The target is the chaperone-modulator protein CbpM from Providencia.

Target sequence: MEQFAPLTIVDFCVHTGLIEDELYEIVGLGIVQPIEMNNQWLFDEQSIIIVKRAVRLYHELEIDWPGIAMAINLLDQNEILRRENEILRLQLGRFID

Starting antibody Fv, numbered sequentially along each chain: VH: QVQLQQSGAELVKPGASVKISCKASGVDFTSHFINWVKQRPGKGLEWIGQITPGSGHTNYNGKFKGKATLTADKSSSTAYMQLSSLSSEDSAVYFCARRLRSGSGGLKDYWGQGTSVTVSS VL: DIQMTQTTSSLSASLGDRVTISCRASQDIDDFLNWYQQKPDGTVKLLIYYADRLQSGVPSRFSGSGSGTDYSLTISNLEQEDIATYFCQQDLGLTWTFGGGTKLEIK

This is the structural model for those sequences.
């Protein structure tokens, strides 16, 4: 598995299109979790993916960042429930036939 | 007006190295990154890697680690790609491409004209 | 690694036709899918980003659609200048992957 050097705030903003104030808000809302090292935030590729998805939702839903944070949480919980439902249906299928 | 000007065609021998330049004009230095793309004759596009000019941060396609080295000179707004240990498989046109992302997720791309590298013995 | 597949490598159509070019990703790329045009002279140009957003200066006869793993580029009212090779490209994370391209020719 290849890894690249973690991104600083400046590089992360370049790749995501955020301004720094937005990044601070998104981190404060828990949408993305930086790696804290020597009083500096660092971001990995997963953080890029998380934030790009959040920015896309922000653009599509036209609601504020706290609303996006709630939407992301609900979408994640929906996916967990859908996966649990699929597992239960497969288990029931074994008993029906 | 954003323009990317690449260095001229290269004819090189196997085993040698070559360094291609990509000079950007009309850019906001803090808001973009430069990608490099390979296209062999009659083939598709293959991503080599990217560099953020401000910091020099790079990210490579694993296939090109050890083959390509990306650098940038902030003062001249020029990005460079060095290709080492050249073989016939490296004969291709190489593009640089600048990508700009806005805060609302907008995207703009600008591509250089391409640099032809021919490796022949 | 995310693989991008364009199963149609070559397509012929008549002026005025509507054509659709398909692209499939090996995993969900959440609409981080771009379409590029490469003219016969080698010039590369971004047409569509975020699956369906038309780039500034691109004619409205170009449109994008799709989600998840399946994406399409549609060209309505085909014109002579649309002779080109069309590539899809994913940029979900920091890496780029291009499809193999679909060459469009006009009969």
């Amino acid at each position: 598995m290849e890894q690249f050097a973690p991104l600083t705030i400046v590089d992360f903003c370049v790749h995501t299109g955020l301004i720094e104030d937005e990044l601070y808000e998104i981190v404060g809302l828990g949408i993305v979790q930086p790696i804290e090292m020597n009083n500096q935030w660092l971001f990995d590729e997963q953080s890029i993916i998380i934030v790009k998805r959040a920015v896309r939702l922000y653009h599509e839903l036209e609601i504020d960042w706290p609303g996006i944070a709630m939407a992301i949480n609900l979408l994640d919980q929906n996916e967990i429930l859908r996966r649990e439902n699929e597992i239960l249906r497969l288990q029931l299928g074994r008993f029906i036939d | 007006q954003v323009q990317l000007q690449q260095s001229g065609a290269e004819l090189v021998k196997p085993g040698a190295s070559v360094k291609i330049s990509c000079k950007a004009s009309g850019v906001d230095f803090t808001s973009h990154f430069i990608n490099w793309v390979k296209q062999r004759p009659g083939k598709g596009l293959e991503w080599i890697g990217q560099i953020t000019p401000g910091s020099g941060h790079t990210n490579y396609n694993g296939k090109f680690k050890g083959k390509a080295t990306l650098t940038a000179d902030k003062s001249s707004s020029t990005a460079y790609m060095q290709l080492s240990s050249l073989s016939s498989e490296d004969s291709a046109v190489y593009f640089c491409a600048r990508r700009l992302r806005s805060g609302s997720g907008g995207l703009k791309d600008y591509w250089g004209q391409g640099t032809s590298v021919t490796v022949s013995s | 690694d995310i693989q991008m597949t364009q199963t149609t490598s070559s397509l012929s159509a008549s002026l005025g036709d509507r054509v659709t070019i398909s692209c499939r990703a090996s995993q969900d790329i959440d609409d981080f899918l771009n379409w590029y045009q490469q003219k016969p002279d080698g010039t590369v140009k971004l047409l569509i980003y975020y699956a369906d957003r038309l780039q500034s200066g691109v004619p409205s006869r170009f449109s994008g659609s799709g989600s998840g793993t399946d994406y399409s580029l549609t060209i309505s009212n085909l014109e002579q200048e649309d002779i080109a090779t069309y590539f899809c490209q994913q940029d979900l994370g920091l890496t780029w992957t291009f499809g193999g391209g679909t060459k469009l020719e006009i009969k």

All structures and outcomes here come from computation, and no affinity has been measured.

## Design 1: VH 33 and 52, VL 53

Combining VH F33P and T52K with VL R53D sharply decreases predicted affinity. In the starting design, VH Phe33 rests against target His15, while VH Thr52 hydrogen-bonds to that histidine and touches target Val14. VL Arg53 only grazes target Glu60. The variant has no reliable pose, but losing the aromatic ring and replacing a small hydroxyl group with a long cation plausibly disrupts the fit around the histidine.

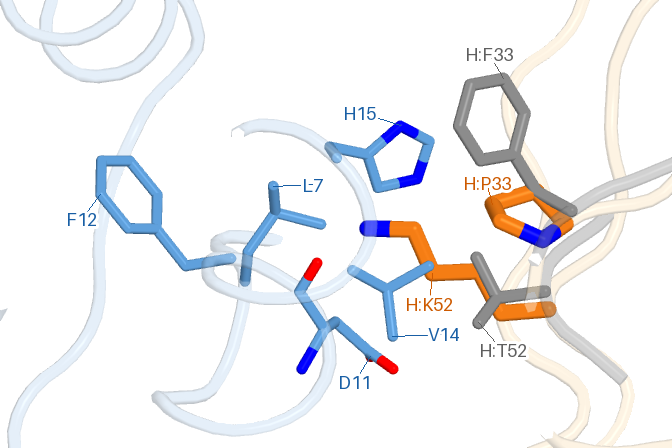
VH T52K and F33P overlaid on the starting pose near target Val14 and His15, with old side chains gray, new ones orange and target residues blue. Throughout, dashed lines are the polar contacts of just the one model drawn; the discussion ignores those that don't recur across predictions.

## Design 2: VH 103, VL 92 and 93

With VH G103A plus VL L92R and G93L, the Fv is predicted to bind far worse. Originally, the backbones of VH Gly103 and VL Gly93 hydrogen-bond to target Gly17 and Lys52, respectively, and VL Leu92 lies against target Ile49. No dependable complex emerges. Arginine may be unwelcome beside a hydrophobic residue on a basic helix, and leucine may crowd the space that glycine occupied.

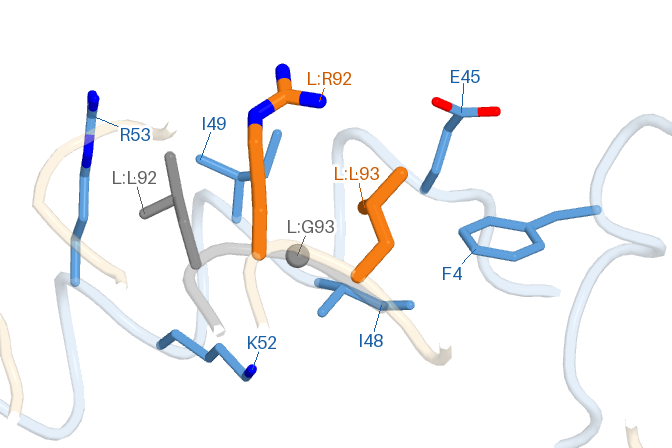
VL G93L and L92R near target Ile49, Lys52 and Arg53.

## Design 3: VH 59, VL 94 and 95

The set VH N59F, VL L94E and VL T95Y is expected to enhance affinity, and this design becomes the incumbent. VH Phe59 keeps the asparagine's contact with target Phe4 and extends to Gln3. VL Tyr95 reaches target Met1, whereas threonine only brushed Glu45.

VL Glu94 gives up leucine's packing against target Leu7 and Glu45, but still lies against Phe4, His15 and Ile48, keeps its backbone bond to Glu45, and adds a hydrogen bond to His15. Better coverage of the target's N-terminus and a polar partner for the histidine could both help, though the swaps cannot be credited separately.

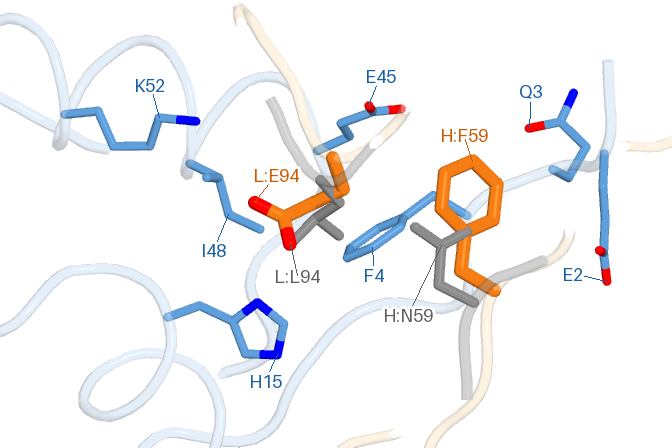
VL L94E and VH N59F with target Gln3, Phe4, His15 and Ile48.

## Design 4: VL 50 and 94

VL Y50R with E94K is computed to be strongly unfavorable. In the incumbent, VL Tyr50 leans on target Arg56 and VL Glu94 hydrogen-bonds to target His15. The variant cannot be placed with confidence. Repulsion is a reasonable guess, since both swaps put positive charge near a helix carrying target Lys52 and Arg56.

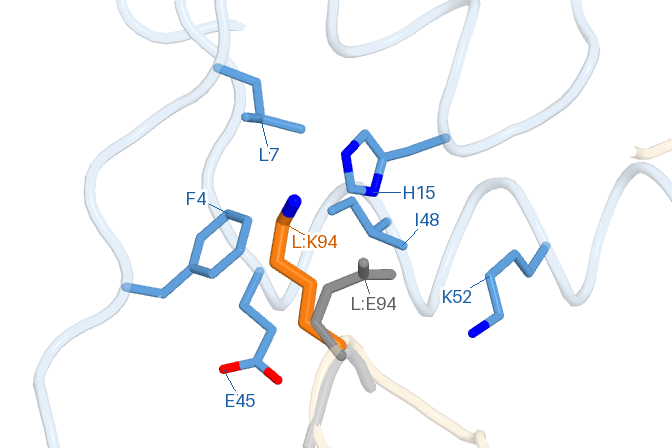
VL E94K superimposed on the incumbent's pose near target His15 and Lys52.

## Design 5: VH 101, VL 30

Predicted affinity is essentially unchanged by VH R101F and VL D30N, so the incumbent stays. VH Phe101 lies along target His15, Thr16 and Gly17, losing arginine's bond to the His15 backbone but also removing a positive charge near target Lys52. VL Asn30 trades a salt bridge with target Arg53 for packing there and a backbone bond to target Arg56. Gains and losses may cancel.

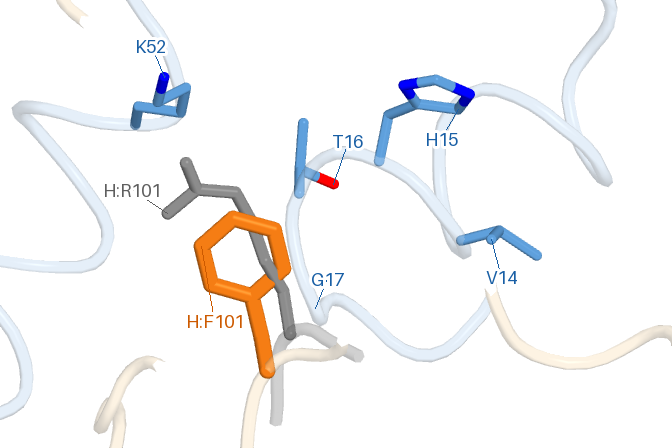
VH R101F beside target His15, Thr16, Gly17 and Lys52.

## Design 6: VH 32, 52 and 104

The VH H32W, T52V and S104I variant is far inferior by the score. Beforehand, VH His32 skims target Val14, VH Thr52 hydrogen-bonds to target His15, and the VH Ser104 backbone bonds to target His59. Valine resembles threonine in shape but lacks its hydroxyl, which may matter here. With no trustworthy pose, however, the two bulkier replacements remain suspects as well.

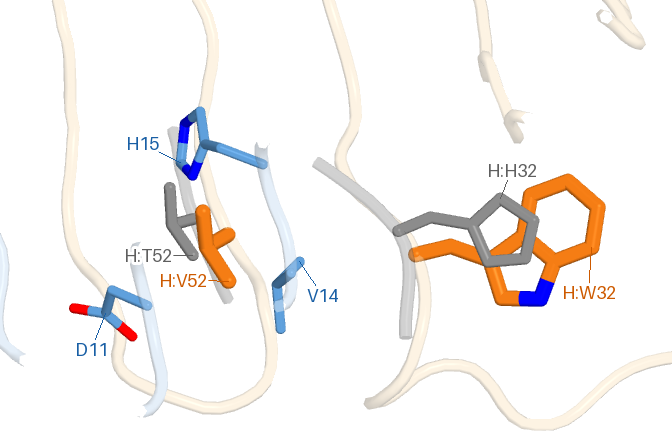
VH T52V and H32W near target Asp11, Val14 and His15.

## Design 7: VH 103, VL 32

With VH G103S and VL F32Q, predicted affinity increases, and both swaps are carried forward. VH Ser103 preserves glycine's backbone-to-backbone bond with target Gly17 while adding a hydrogen bond to target Glu22 and contact with Tyr58. VL Gln32 replaces phenylalanine's packing against target Lys52 and Arg53 with a hydrogen bond to the Lys52 backbone.

Nearby, VL Tyr49 and Tyr50 now engage target His59, although VL Arg53 loses a salt bridge to target Glu60. The new hydrogen bonds seem to suit this polar surface, but neither swap is tested alone.

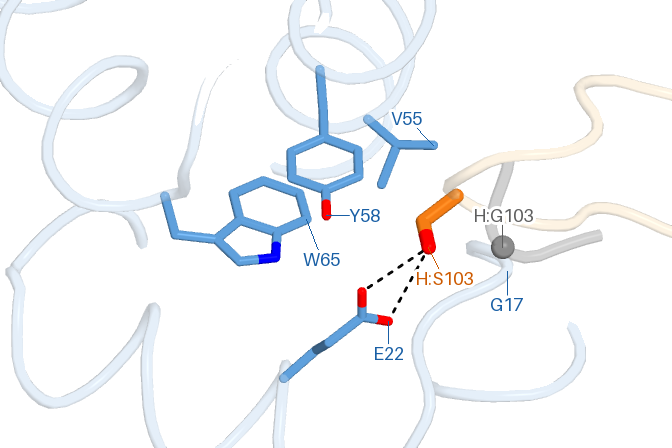
VH G103S with target Gly17, Glu22 and Tyr58.

## Design 8: VH 103, VL 52 and 95

VH S103E together with VL D52S and Y95F is expected to reduce affinity greatly. VH Glu103 holds none of serine's contacts, perhaps because it is too long and is repelled by target Glu22. VL Phe95 leaves target Met1 and only grazes Glu45. VL Ser52 removes an acid near target Glu60, but any relief is outweighed. Elsewhere, VH His57 lets go of target Phe4 and Ala5.

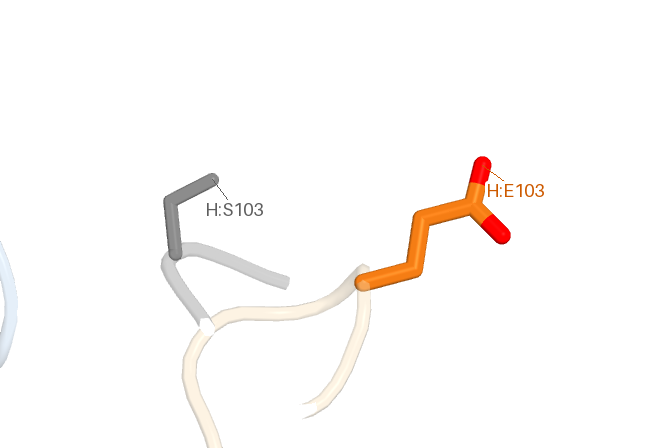
VH S103E with the old binder overlaid on the new pose and no target residue near enough to draw.

## Design 9: VH 50, 59 and 104

Swapping in VH Q50V, F59Y and S104N causes a large drop in predicted affinity. VH Val50 loses glutamine's light touch on target Phe4 and His15, and VH Asn104 loses the backbone bond to target His59. VH Tyr59 reaches only target Phe4, where phenylalanine spanned Glu2 through Phe4. Hydrogen bonds from VH Thr52 and His57 also disappear, suggesting that CDR-H2 as a whole sits less well.

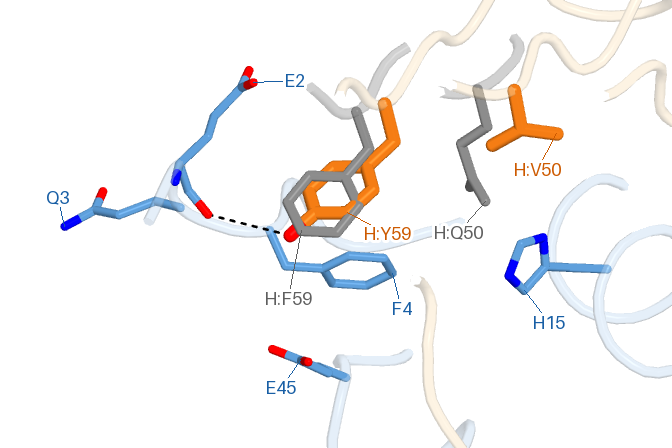
VH F59Y and Q50V near target Glu2, Gln3, Phe4 and His15.

## Design 10: VH 59, 102 and 104

VH F59Y, now with S102H and S104Q, is about level with the incumbent by the score and is not kept. VH Tyr59 contacts target Gln3 and Phe4 but not Glu2, and VH His102 stays peripheral, like the serine it replaces. VH Gln104 retains the backbone bond to target His59 and adds contact with Tyr58. Tyrosine can evidently be tolerated at VH 59, so design 9's loss probably involves its other swaps or their combination.

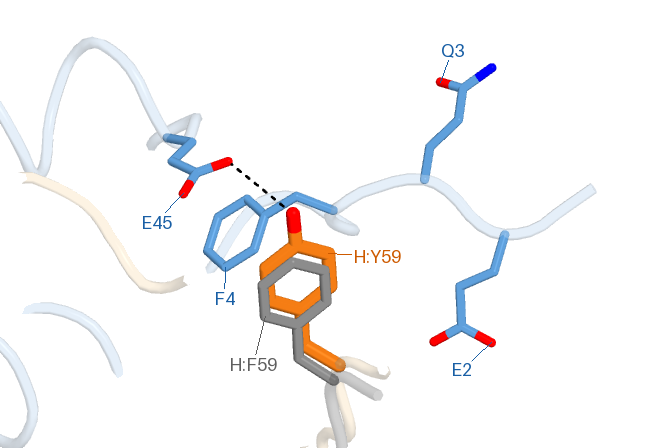
VH F59Y alongside target Glu2, Gln3 and Phe4.

## Design 11: VH 52, VL 92 and 95

The variant carrying VH T52L, VL L92I and VL Y95F is predicted to bind much worse. VH Leu52 touches target Asp11 and Val14 but cannot hydrogen-bond to His15, and neighboring VH His57 loses its hold on the target's N-terminal loop. VL Ile92 still meets target Ile49, while VL Phe95 loses target Met1. Every replacement of VH Thr52 accompanies a large loss, which suggests that its small size and hydroxyl matter, although other swaps are always present.

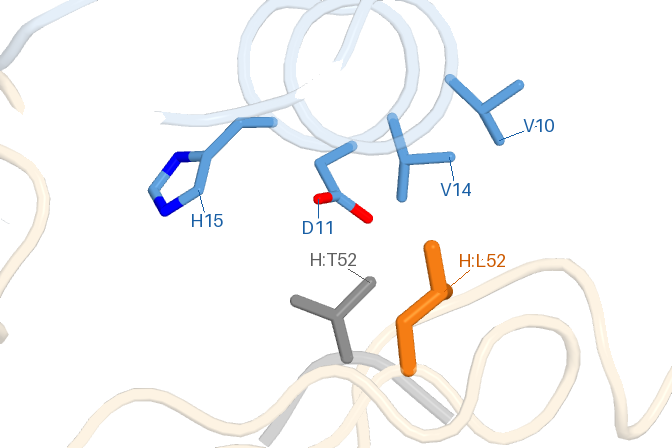
VH T52L near target Asp11, Val14 and His15.

## Design 12: VH 101, VL 94

Pairing VH R101F with VL E94F is computed to be very unfavorable. VH Phe101 again exchanges a bond to the target His15 backbone for packing. VL Phe94 makes much the same contacts as the original leucine, but forfeits glutamate's hydrogen bond to target His15 and the salt bridge it forms with Lys52 in the incumbent. Since VH R101F is tolerated in design 5, albeit in another background, losing the glutamate is the likelier cause.

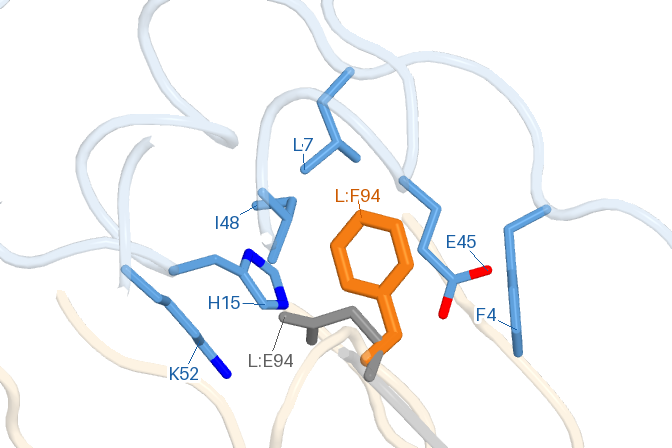
VL E94F among target Phe4, Leu7, His15, Ile48 and Lys52.

## Design 13: VL 30 and 94

After VL D30Y and E94R, predicted affinity decreases steeply. The incumbent's VL Asp30 and Glu94 form salt bridges with target Arg56 and Lys52, respectively. Both acids are now gone, and one is replaced by a cation. The pose is too uncertain to read new contacts from, but the result echoes design 4 and fits a preference for negative charge opposite this helix.

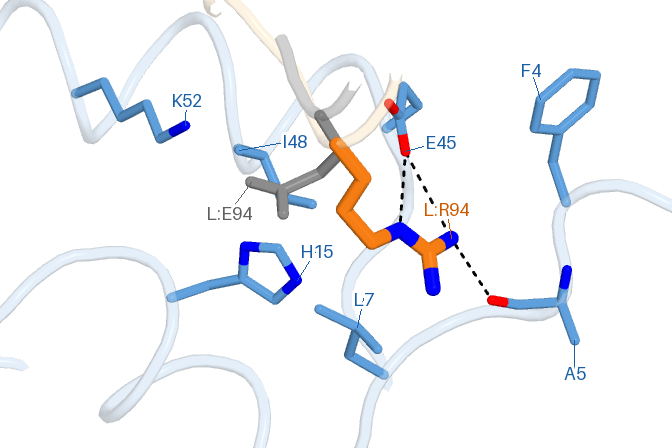
VL E94R placed on the incumbent's pose near target His15, Glu45 and Lys52.

## Design 14: VL 91 and 92

VL D91E with L92P is inferior by the score. VL Glu91 keeps aspartate's salt bridge and backbone bond to target Lys52, whereas VL Pro92 barely reaches target Ile49, against which leucine sat firmly. VL Tyr49 also loses its bond to target His59, which VL Arg53 picks up. The lost hydrophobic contact, perhaps with proline's constraint on the loop, is the more plausible explanation.

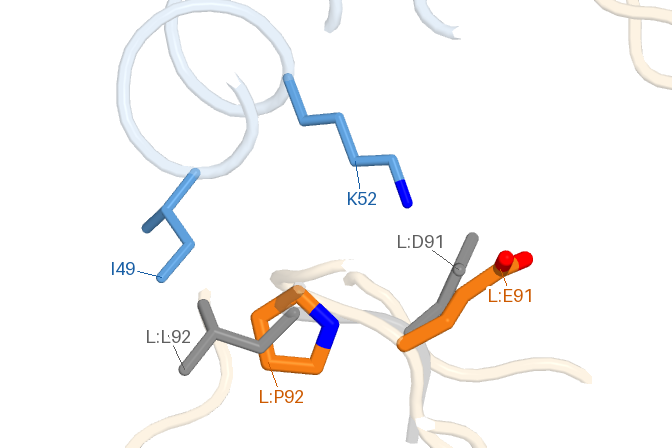
VL L92P and D91E beside target Ile49 and Lys52.

## Design 15: VH 31, 33 and 55

Together, VH S31R, F33E and S55P are expected to reduce affinity. VH Arg31, like serine, only brushes target Val14. VH Glu33 gains a hydrogen bond to target His15 but loses the ring's contact with Val14, and VH Pro55 touches target Asp11 without serine's hydrogen bond. VH His57 also releases target Phe4 and Ala5. Extra bonding to target His15 apparently does not repay these losses.

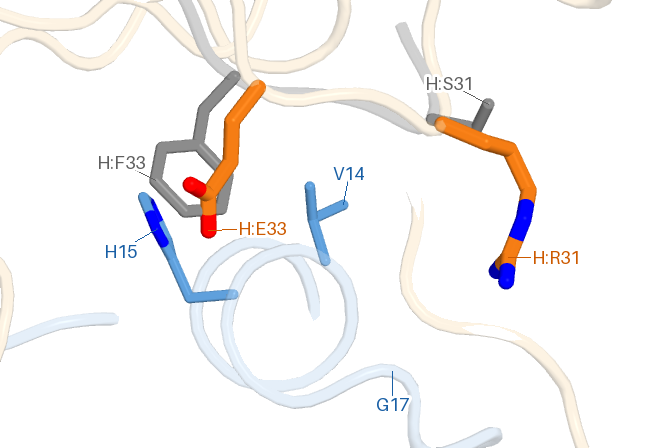
VH F33E and S31R near target Val14, His15 and Gly17.

## What the predictions favor

Design 7 is the best overall and is predicted to bind far better than the start, with a confidently modelled interface. It carries VH N59F and G103S, plus VL F32Q, L94E and T95Y.

Final sequence: VH: QVQLQQSGAELVKPGASVKISCKASGVDFTSHFINWVKQRPGKGLEWIGQITPGSGHTFYNGKFKGKATLTADKSSSTAYMQLSSLSSEDSAVYFCARRLRSSSGGLKDYWGQGTSVTVSS VL: DIQMTQTTSSLSASLGDRVTISCRASQDIDDQLNWYQQKPDGTVKLLIYYADRLQSGVPSRFSGSGSGTDYSLTISNLEQEDIATYFCQQDLGEYWTFGGGTKLEIK

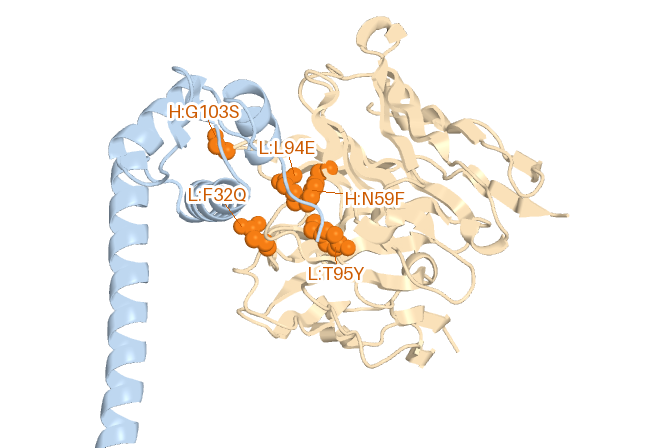
The final complex, with the target pale blue, the binder pale orange and side chains that differ from the start as orange spheres.

Because the swaps come in groups, preferences at single positions are inferences. Around target Asp11, Val14 and His15, the predictions favor an aromatic ring at VH 33 and small hydroxyl side chains at VH 52 and 55. Glutamate at VL 94 links target His15 to Lys52. The target's N-terminal loop is best covered by rings: VH His57, VH Phe59 (or tyrosine) and VL Tyr95.

Along the target helix from Ile49 to His59, the favored pattern is acids at VL 30, 31 and 91, leucine at VL 92, glutamine at VL 32 and tyrosines at VL 49 and 50. A small serine at VH 103 reaches target Glu22 while preserving the backbone bond to Gly17. VH 101, 102 and 104 allow some variation, as does VL 30.

The predictions argue against positive charge or phenylalanine at VL 94, replacing VH Thr52, an acid at VH 103, removing the hydroxyl of VL Tyr95, and putting proline at the contact positions tested.